Engineer: Which surface of the target does this antibody Fv cover? The target is methylated-DNA--[protein]-cysteine S-methyltransferase from Alcaligenaceae.

Target sequence: MAIFLRTRDELAEYFDGTRQMFSVPLLLEGSAFQKKVWRALLDIPYGEYVSYGDIAVAVGMQRKHARPVGTAVGQNPITIIVPCHRVLAGSGRLNGYTGGLDRKLALLQREGFDLH

Starting design: VH: QVQLQQSDAELVKPGASVKISCKASGYNTTGYRYHWAKQKPEQGLEWIGYILMKYGTIKYNEKFKGKATLTADKSSSTAYMQLNSLTSEDSAVYFCKRGLYSHWGQGTTLTVSS VL: DIQMTQSPASLSVSVGETVTITCRASENIHRNLAWYQQKQGKSPQLLVYAASRLADGVPSRFSGSGSGTQYSLKINSLQSEDFGSYYCQHYDLDSWTFGGGTRLEIK

Structure prediction before any mutation:
Amino acid sequence: MAIFLRTRDELAEYFDGTRQMFSVPLLLEGSAFQKKVWRALLDIPYGEYVSYGDIAVAVGMQRKHARPVGTAVGQNPITIIVPCHRVLAGSGRLNGYTGGLDRKLALLQREGFDLH
Amino acid sequence: QVQLQQSDAELVKPGASVKISCKASGYNTTGYRYHWAKQKPEQGLEWIGYILMKYGTIKYNEKFKGKATLTADKSSSTAYMQLNSLTSEDSAVYFCKRGLYSHWGQGTTLTVSS
Amino acid sequence: DIQMTQSPASLSVSVGETVTITCRASENIHRNLAWYQQKQGKSPQLLVYAASRLADGVPSRFSGSGSGTQYSLKINSLQSEDFGSYYCQHYDLDSWTFGGGTRLEIK
Repeated sequence: MAIFLRTRDELAEYFDGTRQMFSVPLLLEGSAFQKKVWRALLDIPYGEYVSYGDIAVAVGMQRKHARPVGTAVGQNPITIIVPCHRVLAGSGRLNGYTGGLDRKLALLQREGFDLH
Repeated sequence: QVQLQQSDAELVKPGASVKISCKASGYNTTGYRYHWAKQKPEQGLEWIGYILMKYGTIKYNEKFKGKATLTADKSSSTAYMQLNSLTSEDSAVYFCKRGLYSHWGQGTTLTVSS
Repeated sequence: DIQMTQSPASLSVSVGETVTITCRASENIHRNLAWYQQKQGKSPQLLVYAASRLADGVPSRFSGSGSGTQYSLKINSLQSEDFGSYYCQHYDLDSWTFGGGTRLEIK
């Protein structure tokens, strides 16, 4: 119960614009590769963004081999707090997002970017 | 509070190279883009490019390809810009900036004089 | 390549006046636009981002507006500390483009 209320409060602060980093402890369950990708996502600062190729490099793969990274990014179990919305195609296009592209766009707009 | 510290002013001869540094402080410094801009005396700002330090991603303004080389040292949270084949047209103040929201570095004045 | 046309290039005004500086983009930049103030001999300082969002610590006499290709910075009731140079900037994911600047001088 305490973790649930703390998570709710931190999300409310994020949407109010008063929180840029989450402090709620996370239990991320998945393959070793998935966890490696999701941990790399956690390192993307508020108001920054990276490509799928950047995450590939961060997890020890070649930049051109970004497809398995994209799959793992899409399997993110805790959106917003694990910031998969900050991962974009190299062209700057929105590729996909759990919960829809409208949500990804809205999150990026909140963080200072409008890609529409 | 100073979060980006640039190296001191440089006086160099035409044809030389120079390497300007921009040291970041704070946490999660390597996750940001470090941008560079040029400003000639009493003129506007001109974007040179960025390095995304943690991942090694680099983008140049086409005008500065071949003139500028961006590198970084993640262990010291320091971004570098090397300027090659210097001419008087390269005499300017050069700024670094971290992301959209952080303050600019204090600027590094480069004077190229024969 | 996106081009930013900023006007006027210079402006001579008195304390207490209201000033508007404009930027026109060569194409729709989707409000990905910032405004900076630069005092002589100093680094630029962020005033506005996302076309209309005030940066922390910026006085409310500053406001940004616009969409599409047309953007403005407004300074109400100009103060003596507001004199200096102003720059608009388009920022996208891959590159930045600055406007040519506006020098705001005391009349």

Analyst: It mainly covers two stretches, D43 to A58 and E111 to H116, which offer acidic side chains, exposed backbone and the rings of Y49 and F113. Binder residues carry VH or VL, unlabelled ones are the target's, and numbering is sequential along each chain. None of these binders has been made or assayed, so structures and outcomes alike are predictions.

Engineer: What happens in the first trial, with VH Y32→I, VH T57→Q and VL Y91→N?

Analyst: VH Y32 rests against P45 and E48, VH T57 hydrogen-bonds to D54, and VL Y91 bonds to the G112 backbone while touching F113. Predicted binding is greatly reduced, with no reliable pose. Losing two interface rings may be responsible, but no edit is isolated.

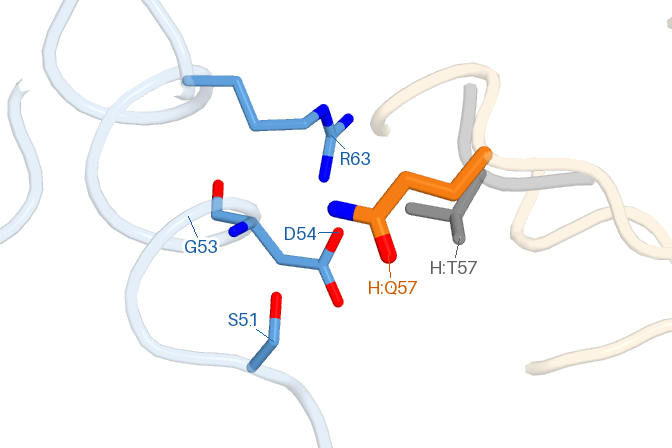
VH T57→Q laid onto the earlier pose near D54 and R63, with the old side chain gray, the new one orange and target residues blue. Each close-up shows one of several predicted models, with close polar atoms joined by dashes; only those that persist from model to model count as bonds in the text.

Engineer: What about VH G31→L, VH G99→P and VL Y91→H?

Analyst: VH G31 grazes D43, P45 and E48, VH G99 grazes E48, and VL Y91 holds G112 and F113. The trio sharply reduces predicted binding and leaves the pose uncertain. Crowding by leucine, loop strain from proline or the missing tyrosine could each contribute.

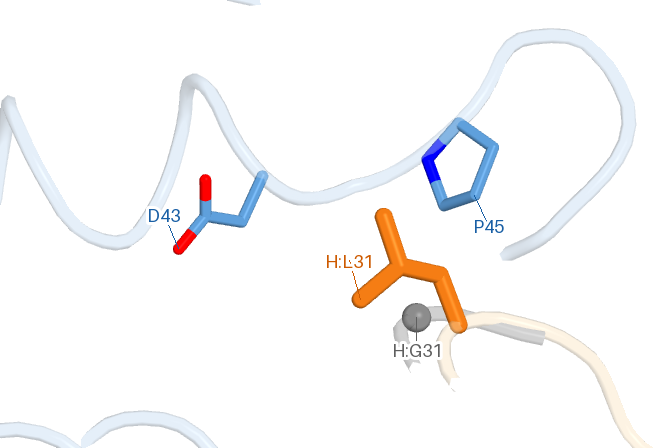
VH G31→L beside D43 and P45.

Engineer: And VL R31→K, VL Y91→L and VL L93→M?

Analyst: VL R31 has no stable contact, VL Y91 meets G112 and F113, and VL L93 lies against Y49, L88, G92 and L115, its backbone bonding to Y49. Predicted binding is essentially unchanged, so the starting design stays. VL M93 keeps most of that packing. VL L91 loses contact, but VH L100 now reaches F113, which may compensate.

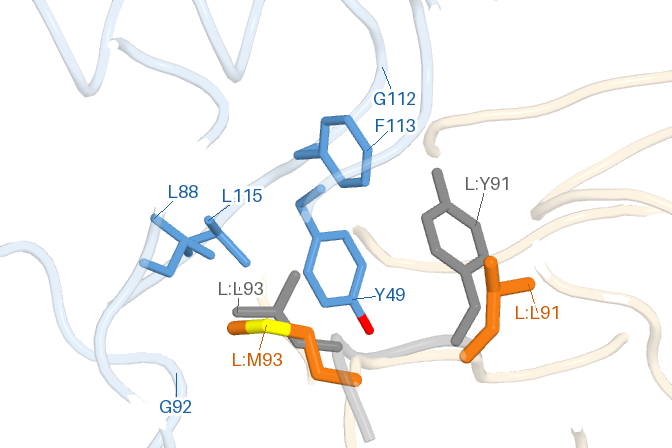
VL L93→M and VL Y91→L with Y49, L88, F113 and L115.

Engineer: What does VH G31→S do alone?

Analyst: The glycine only brushes D43, P45 and E48. With serine, predicted binding is improved, making this the best design so far. It hydrogen-bonds to the D43 backbone and sits against P45, so a small polar side chain seems to suit this spot.

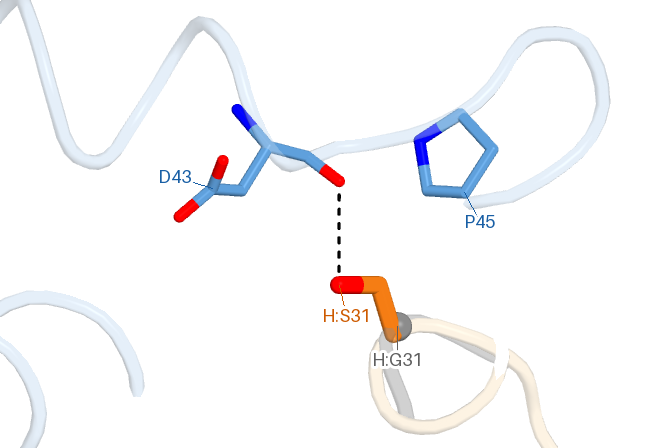
VH G31→S beside D43 and P45.

Engineer: On that design, how do VH Y32→N, VH Y101→N and VL Y91→D fare?

Analyst: VH Y32 covers P45 and E48, VH Y101 touches Y46 and G47 and bonds to the E111 backbone, and VL Y91 covers G112 and F113. Predicted binding is greatly reduced, and no dependable pose emerges. Three small polar residues probably cannot replace the surface three rings bury.

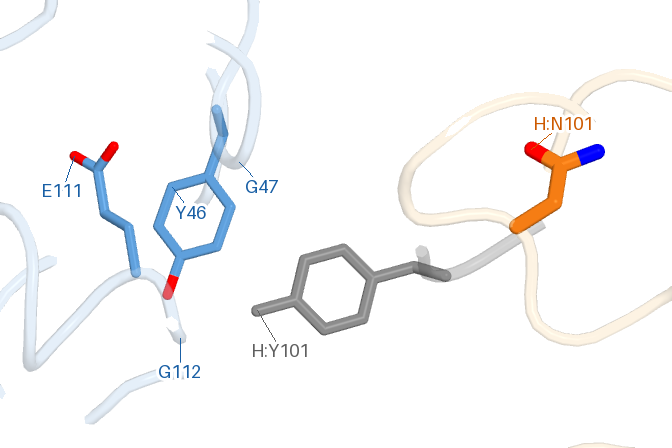
VH Y101→N laid onto the earlier pose near Y46, G47 and E111.

Engineer: What about VL D92→E?

Analyst: The aspartate skims Y49 and F113. The edit leaves predicted binding about unchanged and is not kept. Glutamate and VL H30 both gain hydrogen bonds to H116, perhaps offset by VL H30 leaving D114.

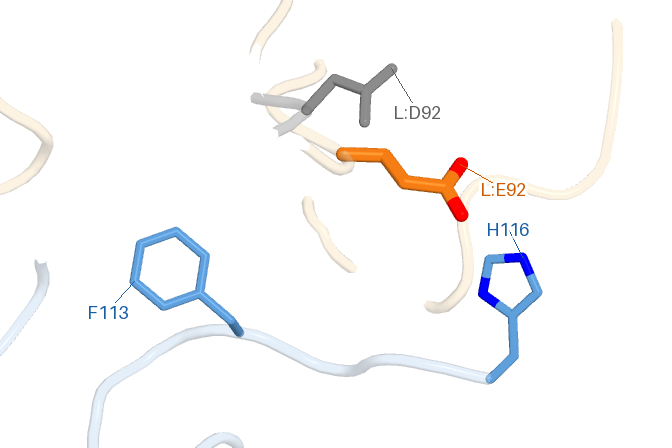
VL D92→E with F113 and H116.

Engineer: And VH R33→N?

Analyst: The arginine lies along E48 and Y49, forming a salt bridge with the first and bonding to the backbone of the second. This single edit greatly reduces predicted binding, with no trustworthy pose. Short, neutral asparagine presumably cannot sustain that network.

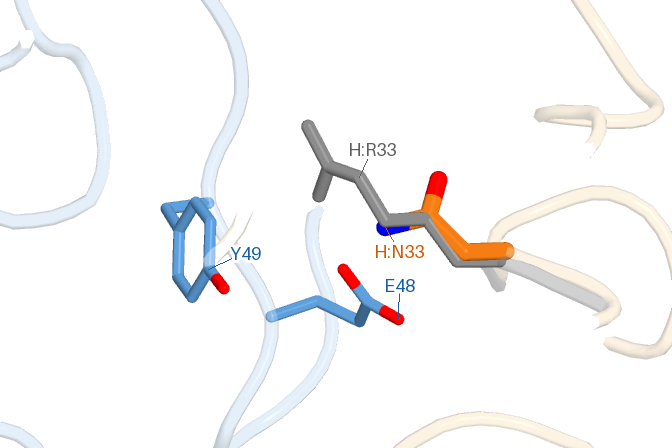
VH R33→N laid onto the earlier pose near E48 and Y49.

Engineer: What follows from VH Y32→N, VL N32→L and VL L93→I?

Analyst: VH Y32 covers P45 and E48, VL N32 bonds to the D114 backbone, and VL L93 nestles among Y49, L88, G92, F113 and L115. Predicted binding is much reduced. VH N32 hardly reaches the target, VL L32 trades the hydrogen bond for contact with F113 and L115, and VL I93 retains only Y49 and G92. Any of these losses could matter.

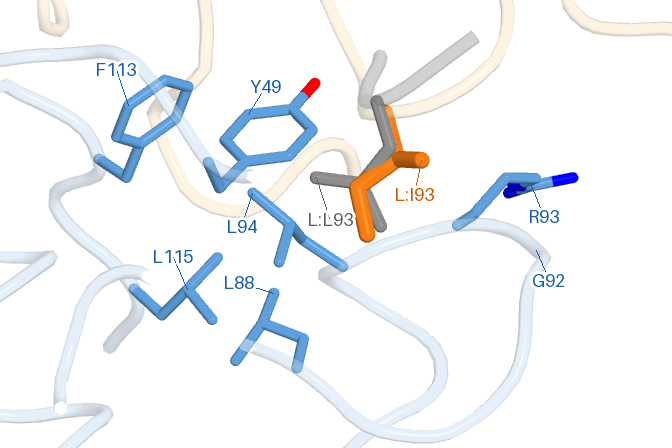
VL L93→I among Y49, L88, G92, F113 and L115.

Engineer: How about VH L52→I, VH K54→R and VL H30→K?

Analyst: VH L52 grazes V50 and D54, VH K54 forms a salt bridge with D43, and VL H30 rests on D114 and H116. Predicted binding is improved, and all three carry forward. VH R54 keeps the bridge and adds packing against D43, as does VH N28, while VL K30 keeps the same partners. Positive charge plausibly suits both acidic sites, though the credit cannot be divided.

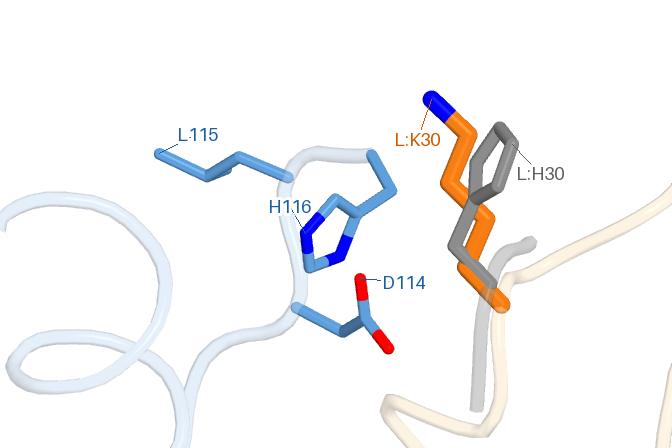
VL H30→K beside D114, L115 and H116.

Engineer: What do VH I52→L, VH L100→Y and VL D94→E give?

Analyst: VH I52 brushes D54, VH L100 has no lasting contact, and VL D94 brushes Y49. Here predicted binding is reduced. Yet VH Y100 bonds to the E111 backbone and touches F113, and VL E94 bonds to Y49. VH N28 loses its packing against D43, but the contacts do not clearly explain the result.

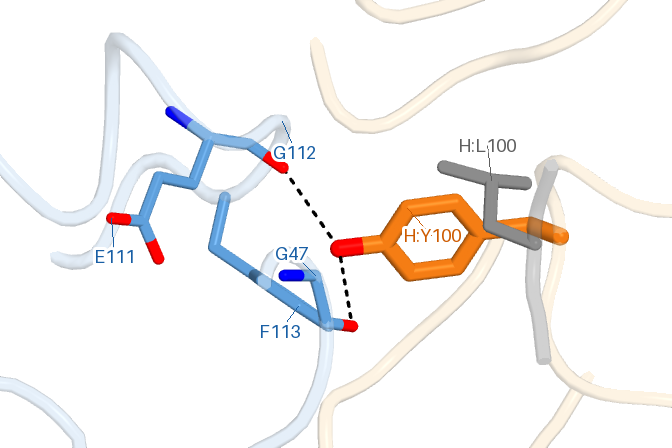
VH L100→Y with G47, E111, G112 and F113.

Engineer: And VH L100→Y, VH Y101→F and VL D94→E?

Analyst: VH L100 and VL D94 make little contact, while VH Y101 touches Y46 and bonds to the E111 backbone. This combination improves predicted binding and becomes the best design so far. VH Y100 lies against E48, Y49 and F113, VH F101 covers G47, G112 and F113, and VL E94 and VH R33 each gain a bond to Y49. Dropping the hydroxyl may let both rings settle differently, though the previous trial also differs at VH 52.

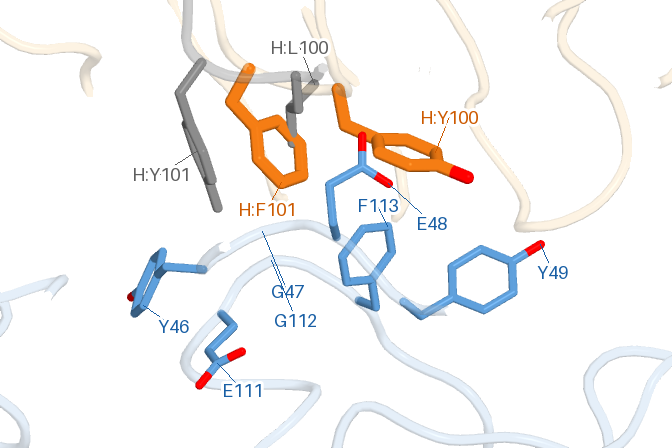
VH Y101→F and VH L100→Y with G47, E48, Y49, G112 and F113.

Engineer: What does VH Y100→V do?

Analyst: The tyrosine spans E48, Y49 and F113. With valine, predicted binding is reduced. It makes no stable contact, and the bond from VL E94 to Y49 also disappears. Valine is probably too short to bridge the two target loops.

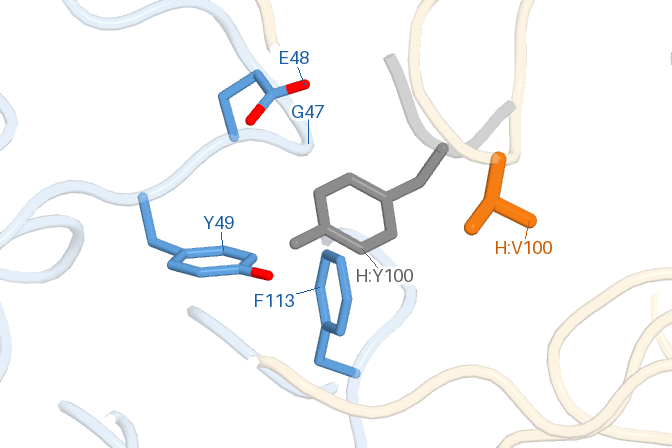
VH Y100→V near E48, Y49 and F113.

Engineer: What about VH Y100→L, VH F101→Y and VL E94→L?

Analyst: The two rings cover G47 to Y49, G112 and F113, and VL E94 bonds to Y49. These edits reduce predicted binding. VH L100 loses contact, VH Y101 returns to Y46 and E111, and VL L94 cannot make glutamate's hydrogen bond. Together they appear to undo the arrangement around Y49 and F113.

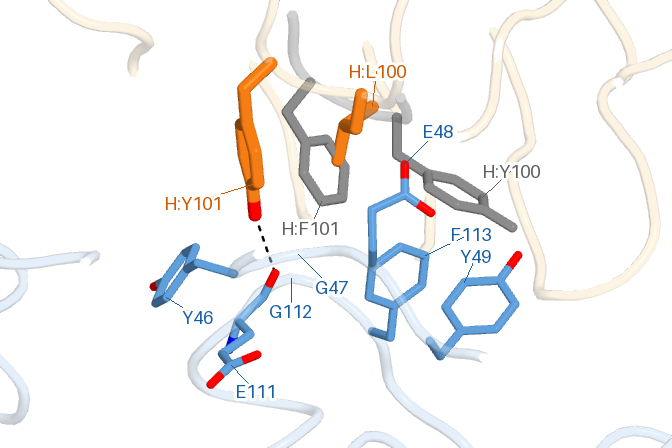
VH F101→Y and VH Y100→L with Y46, Y49, E111 and F113.

Engineer: How do VH F101→R, VL K30→H and VL E94→Q fare?

Analyst: VH F101 covers G47, G112 and F113, VL K30 meets D114 and H116, and VL E94 bonds to Y49. The result is reduced predicted binding. VH R101 only skims Q20, Y46 and E111, VL H30 keeps just H116, and VL Q94 loses the bond. A flat ring likely fits over the glycines better than arginine, but all three edits shed contacts.

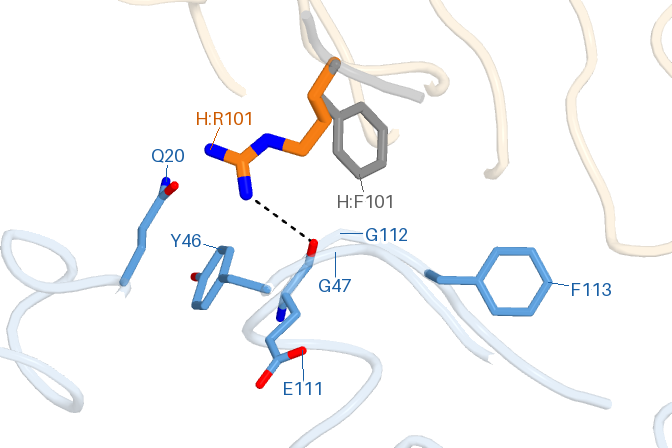
VH F101→R near Q20, Y46, G47, E111 and G112.

Engineer: And VH I52→A, VH Y100→F and VL Y49→M?

Analyst: VH I52 grazes D54, VH Y100 spans E48, Y49 and F113, and the framework residue VL Y49 rests on G112. Predicted binding is sharply reduced. VH F100 keeps the same partners, but VH A52 and VL M49 make little or no contact, and VH R33 loses packing and a backbone bond with E48. Weakened support for the binder's loops is possible, so the missing hydroxyl cannot be singled out.

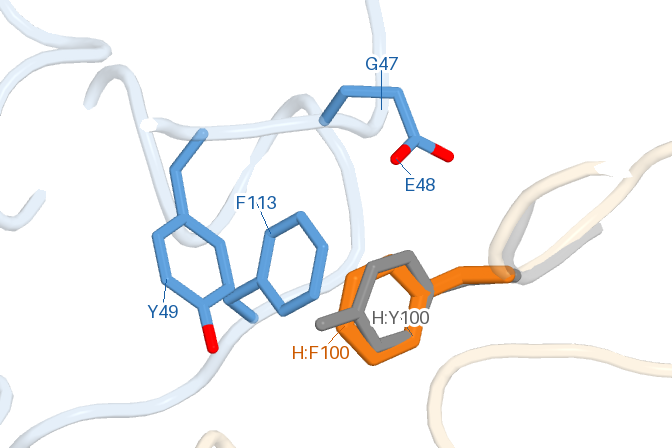
VH Y100→F with G47, E48, Y49 and F113.

Engineer: What happens with VH R33→K, VH G99→A and VL L93→I?

Analyst: VH R33 grips E48 and Y49, VH G99 brushes E48, and VL L93 touches Y49, F113 and L115. Predicted binding is greatly reduced. VH K33 lacks the salt bridge, VL I93 loses L115 and its backbone bond to Y49, and VH Y100 and VH F101 lose some packing. Even similar side chains seem to disturb this closely fitted region.

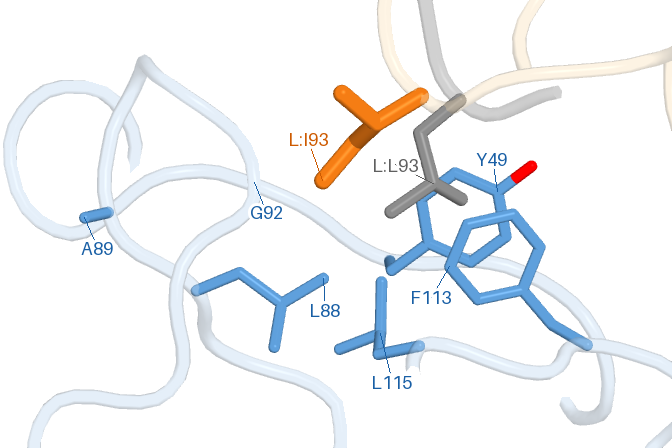
VL L93→I among Y49, L88, G92, F113 and L115.

Engineer: Which design is best overall?

Analyst: It carries VH G31→S, VH L52→I, VH K54→R, VH L100→Y, VH Y101→F, VL H30→K and VL D94→E. Predicted binding is greatly improved over the start, and the interface is modelled with confidence.

Final design: VH: QVQLQQSDAELVKPGASVKISCKASGYNTTSYRYHWAKQKPEQGLEWIGYIIMRYGTIKYNEKFKGKATLTADKSSSTAYMQLNSLTSEDSAVYFCKRGYFSHWGQGTTLTVSS VL: DIQMTQSPASLSVSVGETVTITCRASENIKRNLAWYQQKQGKSPQLLVYAASRLADGVPSRFSGSGSGTQYSLKINSLQSEDFGSYYCQHYDLESWTFGGGTRLEIK

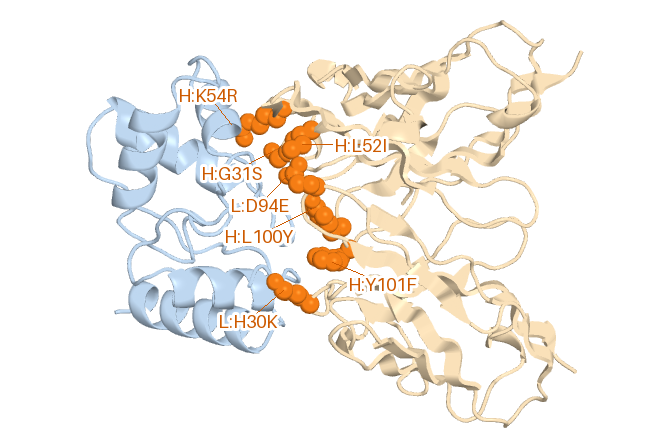
The whole final complex, with the target pale blue, the binder pale orange and side chains that differ from the start as orange spheres.

Engineer: So what does this target want from a binder?

Analyst: The predictions favor a core built around E48, Y49 and F113. Single edits support arginine at VH 33 to pair with E48, tyrosine at VH 100 to span the two loops, and a small serine at VH 31 to reach the D43 backbone.

Combined edits suggest, less firmly, phenylalanine at VH 101 over G47 and G112, glutamate at VL 94 for Y49, and arginine at VH 54 and lysine at VL 30 beside D43 and D114. They also favor keeping VH Y32 and VL L93, although methionine at VL 93 with leucine at VL 91 is tolerated in one combination.

The predictions argue against shortening VH R33, swapping interface rings for small polar residues, and assuming that a conservative edit is harmless or that an extra hydrogen bond guarantees a gain.